Design review: a nanobody against a DUF2625 domain-containing protein from Myxococcota

The target was a DUF2625 domain-containing protein from Myxococcota, possibly one domain of a longer chain: MPVSREDGQRTLESLQVSTRSPMGALAFHTGGLLVDHGWLRILGGGCDEFPRALDRWNHVGATPRCHHGLLIADDLVGGFFAWFREPRTIHYLAPDTLEWEDLGFGYTDWLRWTFTEAFRTFASDFRWDGWEKEVPRADQALGIYPPLFTEKSHISKRARRAVPIDEVWLLINQFADQLRTE
The binder was a nanobody of 123 residues, and its starting sequence was: QVQLQESGGGLVQAGSSLRLACAATGSKFSLFEFGWYRQAPGKQRGMVAIIKRRGRTDYADSVKGRFTISRDNAKNTVYLQMNSLKPEDTATYYCHAINLVSPSPNDDDNGYWGQGTQVTVSS

Residues are numbered sequentially along each chain. All structures and outcomes here were computed from models and interface scores; nothing was measured at the bench.

The site on the target combined acidic and greasy surface. Asp96, Glu101, Asp102 and Asp125 supplied negative charge, while Leu103, Phe105, Trp113 and Phe122 offered hydrophobic and aromatic faces. In the starting model, the binder's CDR1 and CDR2 brought Lys28, Lys52, Arg53, Arg54 and Arg56 to the acidic side, and its CDR3 laid Leu100, Val101 and Pro103 along the greasy side. Each mutant below was compared with the incumbent, meaning the best design up to that point.

The first mutant carried R53Q and R54L, both in CDR2. Arg53 had formed a salt bridge with the target's Glu101 and packed on Phe122; Arg54 had bridged Asp96 and Glu101 and lain against Asp125 and Phe126. The mutant was far inferior by the score, and the incumbent stayed. The model gave no reliable placement for either new side chain, so no new contacts can be described. The likely reason is that two positive charges facing acidic residues were lost together.

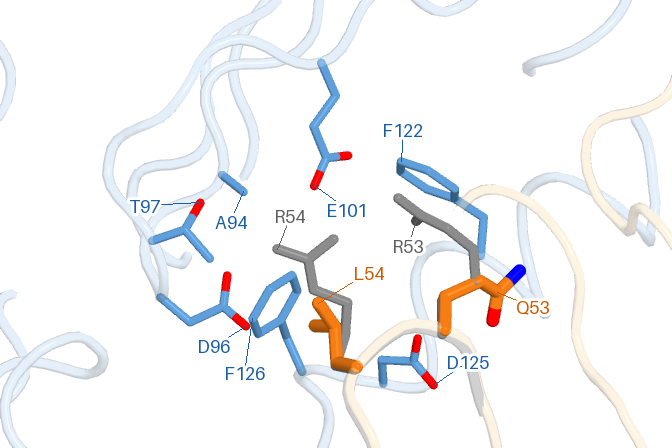
R53Q and R54L laid onto the earlier design's pose, with the old side chains in gray, the new ones in orange and target residues including Asp96, Glu101 and Phe122 in blue. Each close-up shows one of several predicted models, with close polar atoms joined by dashes; only those that persist from model to model count as bonds in the text.

The next mutant combined L31F in CDR1 with V101L in CDR3. Leu31 had packed on the target's Leu103, and Val101 on Leu103, Phe105 and Phe122. This pair ranked better and became the incumbent. Phe31 kept its place on Leu103, while Leu101 touched Leu103, Phe105 and now Trp113. Larger hydrophobic side chains probably covered more of this greasy surface, though the two mutations were not separated.

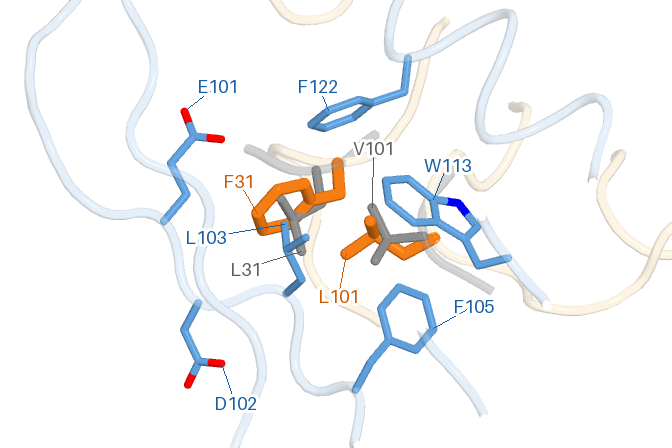
L31F and V101L beside Leu103, Phe105 and Trp113 of the target.

Three mutations followed on that design: K52R and R53H in CDR2, and P105Y in CDR3. Lys52 had hydrogen-bonded to the target's Ser124 and packed on Asp125, Arg53 had held Glu101 and Phe122, and Pro105 had only grazed Thr116. The mutant came out level with the incumbent, which was kept. Arg52 preserved both old contacts and added a salt bridge to Asp125; His53 stayed on Phe122 but lost Glu101; Tyr105 still only grazed Thr116. The charge contact gained at 52 may have offset the one lost at 53.

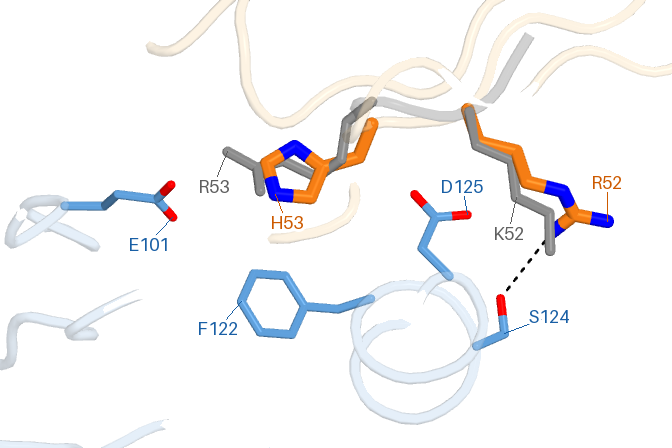
K52R and R53H near Glu101, Phe122, Ser124 and Asp125 of the target.

Another triple mutant held R54Q in CDR2 with S104N and P105L in CDR3. Arg54 had bridged Asp96 and Glu101 and packed on Asp96, Asp125 and Phe126, whereas Ser104 and Pro105 had merely brushed Thr116. It ranked worse, and the incumbent stood. Gln54 kept only its packing on Asp125, Asn104 changed nothing visible, and Leu105 settled on Phe115 and Thr116. An uncharged glutamine cannot form salt bridges, which plausibly explains the loss, although three mutations came together.

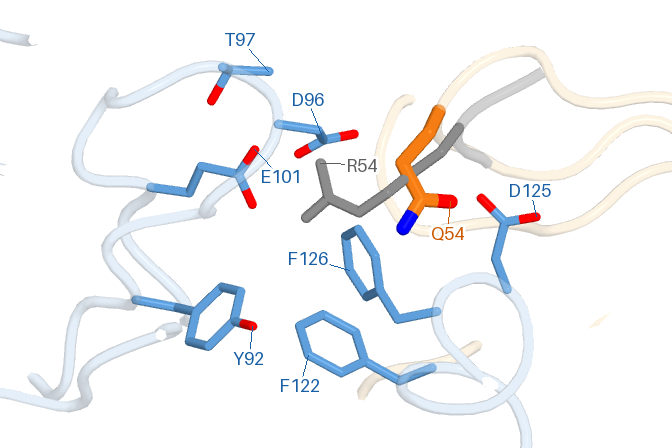
R54Q near Asp96, Glu101, Asp125 and Phe126 of the target.

K52Y and R54Y then put two tyrosines into CDR2, replacing Lys52, with its contacts to Ser124 and Asp125, and Arg54, with its salt bridges to Asp96 and Glu101. The mutant fell far behind in the prediction and was dropped. Neither tyrosine had a dependable modelled position. Removing two positive charges from an acidic surface is the probable cause, but the pair does not show which loss mattered more.

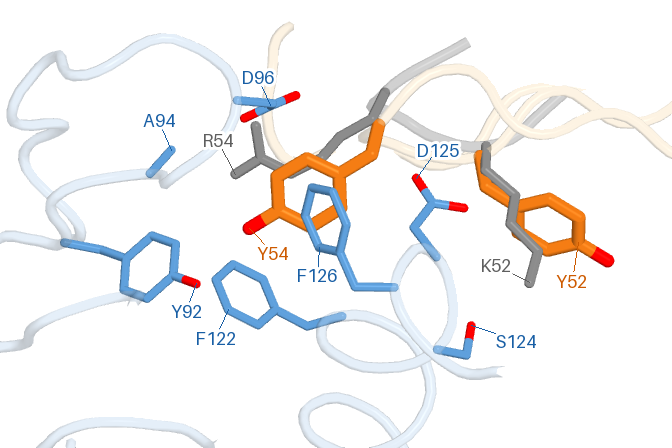
K52Y and R54Y near Asp96, Ser124 and Asp125 of the target.

R53H was next tried alone. Arg53 had bridged Glu101 and packed on Phe122. The mutation was predicted to be harmless, and the incumbent was retained. His53 still packed on Phe122 without the salt bridge, and Lys52 lost its hydrogen bond to Ser124. The aromatic ring of histidine may suit Phe122 well enough to make up for the lost contacts.

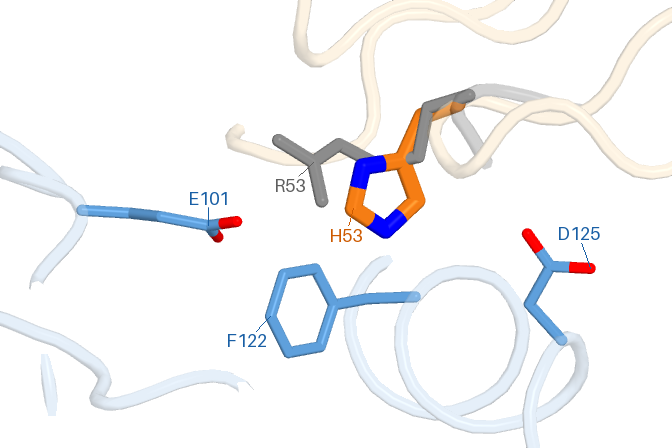
R53H near Glu101, Phe122 and Asp125 of the target.

P103V, also a single mutation, lay in CDR3, where Pro103 had lightly touched the target's Phe105, Asp109, Trp113 and Thr116. It was superior by the score and became the incumbent. Val103 packed firmly on Phe105, Asp109 and Trp113. Because nothing else changed, the predicted gain belongs to this mutation, and the fuller hydrophobic contact is its likely source.

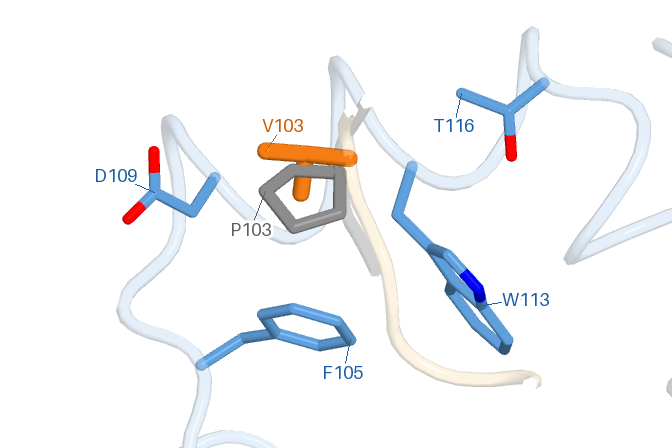
P103V among Phe105, Asp109, Trp113 and Thr116 of the target.

S30K in CDR1, K52R in CDR2 and N99D in CDR3 came next, on the design with Val103. Ser30 had no steady target contact, Lys52 touched Ser124 and Asp125, and Asn99 only skimmed Ala118. The mutant ranked about the same, so the incumbent remained. Lys30 found no steady partner, Arg52 added a salt bridge to Asp125, and Asp99 skimmed Ala118 as before. Lysine and arginine carry the same charge, which probably explains why position 52 accepted either.

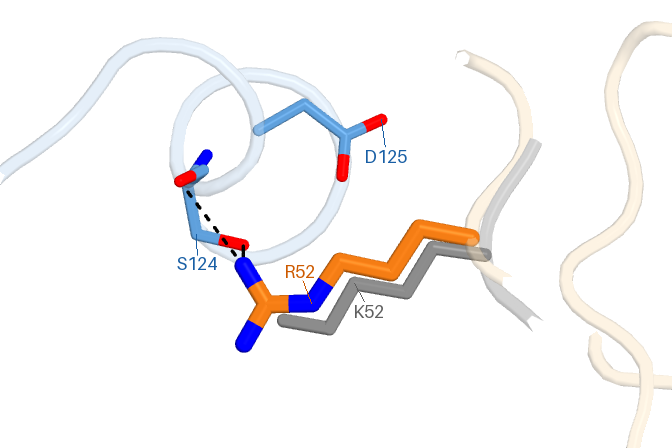
K52R near Ser124 and Asp125 of the target.

The following mutant joined K52Y and R53H in CDR2 with V103W in CDR3. Lys52 had contacted Ser124 and Asp125, Arg53 had contacted Glu101 and Phe122, and Val103 had packed on Phe105, Asp109 and Trp113. It was predicted to be strongly harmful and was set aside. Tyr52 only grazed Asp125, His53 kept Phe122, and Trp103 moved onto Arg112 and Trp113. Arg56 gained a salt bridge with Asp125 but lost its contacts with His154. Since R53H alone had been harmless, suspicion falls on the lost charge at 52 and the bulk at 103, which cannot be told apart here.

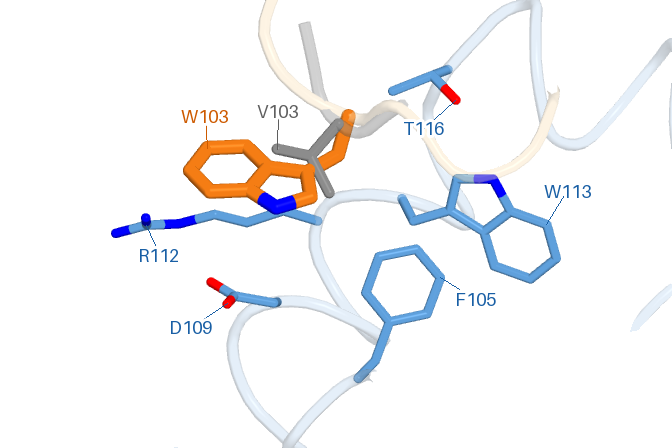
V103W near Phe105, Asp109, Arg112 and Trp113 of the target.

S30K and E33N in CDR1 were then combined with R53H in CDR2. Ser30 had no steady contact, Glu33 barely met Thr121, and Arg53 held Glu101 and Phe122. The mutant came out ahead in the prediction and replaced the incumbent. Lys30 now formed a salt bridge with Glu101, Asn33 still barely met Thr121, and His53 stayed on Phe122. Lys52 exchanged its hydrogen bond to Ser124 for a salt bridge with Asp125. Lys30 may have taken over the charge pairing given up by Arg53, but the share of each mutation is unknown.

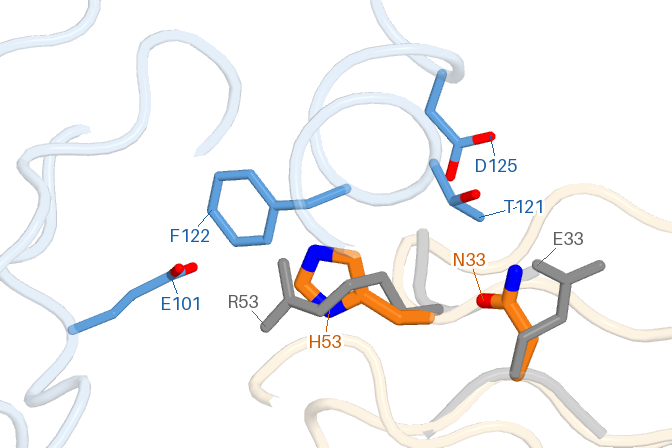
E33N and R53H near Glu101, Thr121, Phe122 and Asp125 of the target.

On that design, N33T in CDR1 was joined by K52Y and R54Y in CDR2. Asn33 had brushed Thr121, Lys52 had bridged Asp125, and Arg54 had bridged Asp96 and Glu101 while packing on Asp125 and Phe126. The mutant was far inferior by the score, and the incumbent held. Thr33 brushed Thr121 as before and Tyr52 barely reached Asp125. Tyr54 did pack on Asp96, Asp125 and Phe126, with a backbone hydrogen bond to Asp125. That contact evidently did not compensate; the missing positive charges are the likeliest reason.

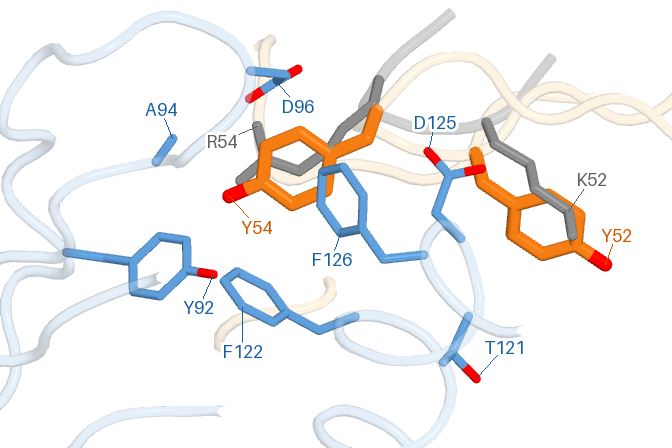
K52Y and R54Y near Asp96, Thr121, Asp125 and Phe126 of the target.

A further mutant carried K28R in CDR1 with L101I and V103I in CDR3. Lys28 had hydrogen-bonded to the backbone of Asp102, Leu101 had packed on Leu103, Phe105 and Trp113, and Val103 on Phe105, Asp109 and Trp113. It was neither better nor worse to any clear degree, and the incumbent stayed. Arg28 kept its hydrogen bond and added packing on Leu103, Ile101 kept only Phe105, and Ile103 added Arg112. Each swap preserved charge or greasiness, which fits the flat result.

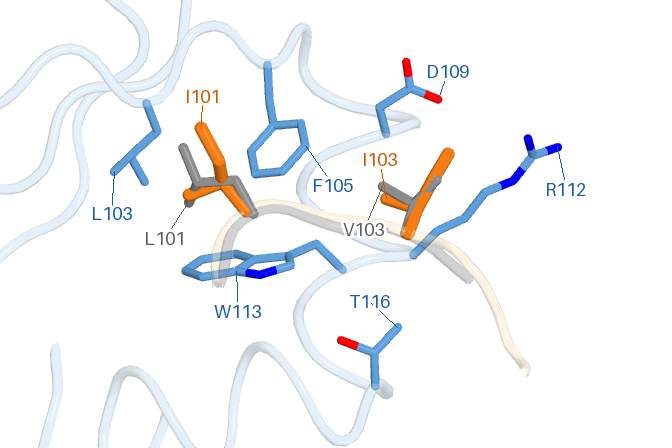
L101I and V103I near Leu103, Phe105, Arg112 and Trp113 of the target.

K52R was also tested by itself in CDR2, where Lys52 packed on and bridged Asp125. It was predicted to be harmless, leaving the incumbent in place. Arg52 made the same contacts, as its equal charge would suggest.

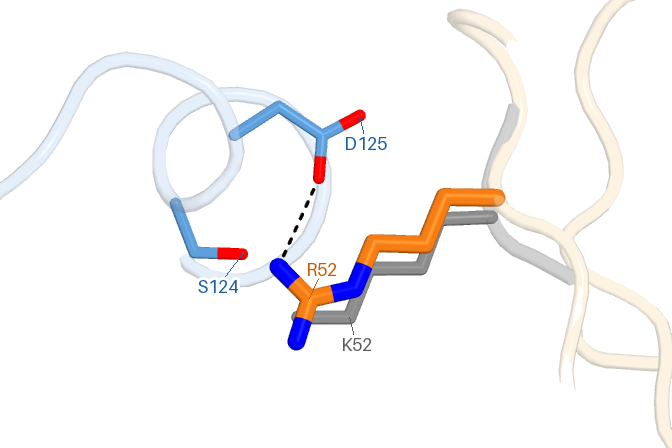
K52R near Ser124 and Asp125 of the target.

G111E altered a CDR3 residue with no steady target contact. The mutant ranked level with the incumbent, which was kept. Glu111 found no steady contact either, so there was little at the interface to change.

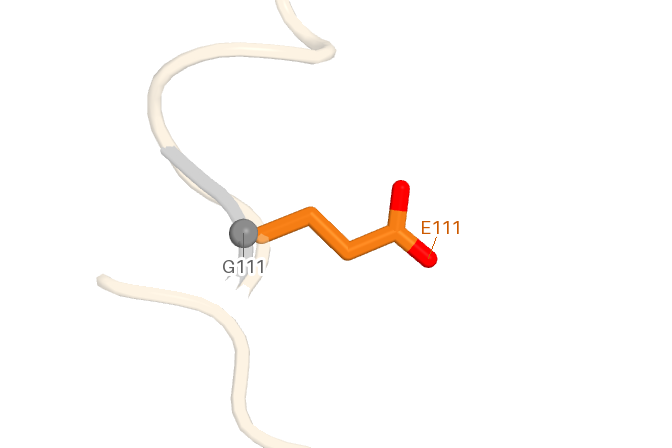
G111E, with no target residue close enough to be drawn.

N99D, alone this time, replaced a CDR3 asparagine that just touched Ala118. It scored about the same, and the incumbent was not replaced. Asp99 touched Ala118 just as lightly. Val103 lost its packing on Asp109, a shift the contacts do not explain.

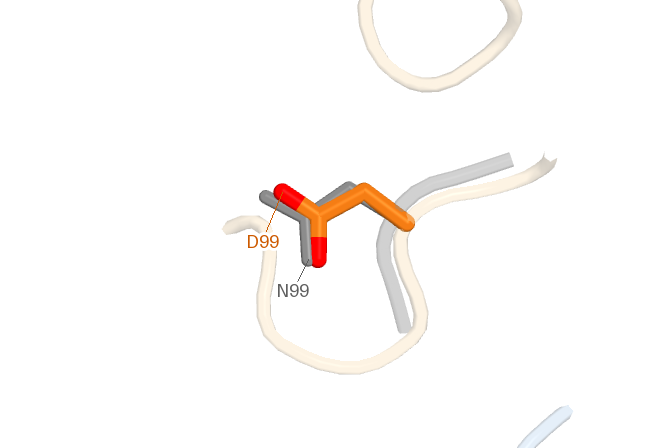
N99D, with no target residue close enough to be drawn.

The best design overall was therefore the one carrying S30K, L31F, E33N, R53H, V101L and P103V, which ranked far better than the start: QVQLQESGGGLVQAGSSLRLACAATGSKFKFFNFGWYRQAPGKQRGMVAIIKHRGRTDYADSVKGRFTISRDNAKNTVYLQMNSLKPEDTATYYCHAINLLSVSPNDDDNGYWGQGTQVTVSS

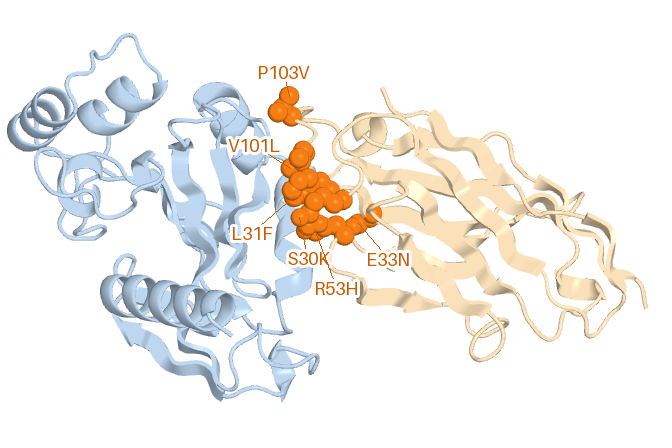
The whole complex, with the target in pale blue, the binder in pale orange and the side chains that differ from the start as orange spheres.

For this target, the predictions favor positive charge in CDR2 and compact hydrophobic side chains in CDR3. Position 54 should stay arginine, facing Asp96 and Glu101: leucine, glutamine and tyrosine all appeared in mutants that lost ground, though never alone. Position 52 accepts lysine or arginine beside Asp125, while tyrosine there featured only in mutants that fell far behind, always with other mutations. Position 53 tolerates histidine on Phe122, and lysine at 30 can then pair with Glu101. Position 28 appears to accept lysine or arginine near Asp102.

On the greasy side, valine at 103 is the clearest single improvement over proline. Isoleucine seems tolerated there, but tryptophan is best avoided, with the caution that it was tried only in company. Leucine at 101 and phenylalanine at 31 were favored as a pair against the surface around Leu103, and isoleucine at 101 also seems acceptable. Positions 99 and 111 offered no predicted gain from the acidic residues tried. Above all, avoid trading the CDR2 charges at 52 and 54 for neutral side chains, even aromatic ones that still find something to pack against.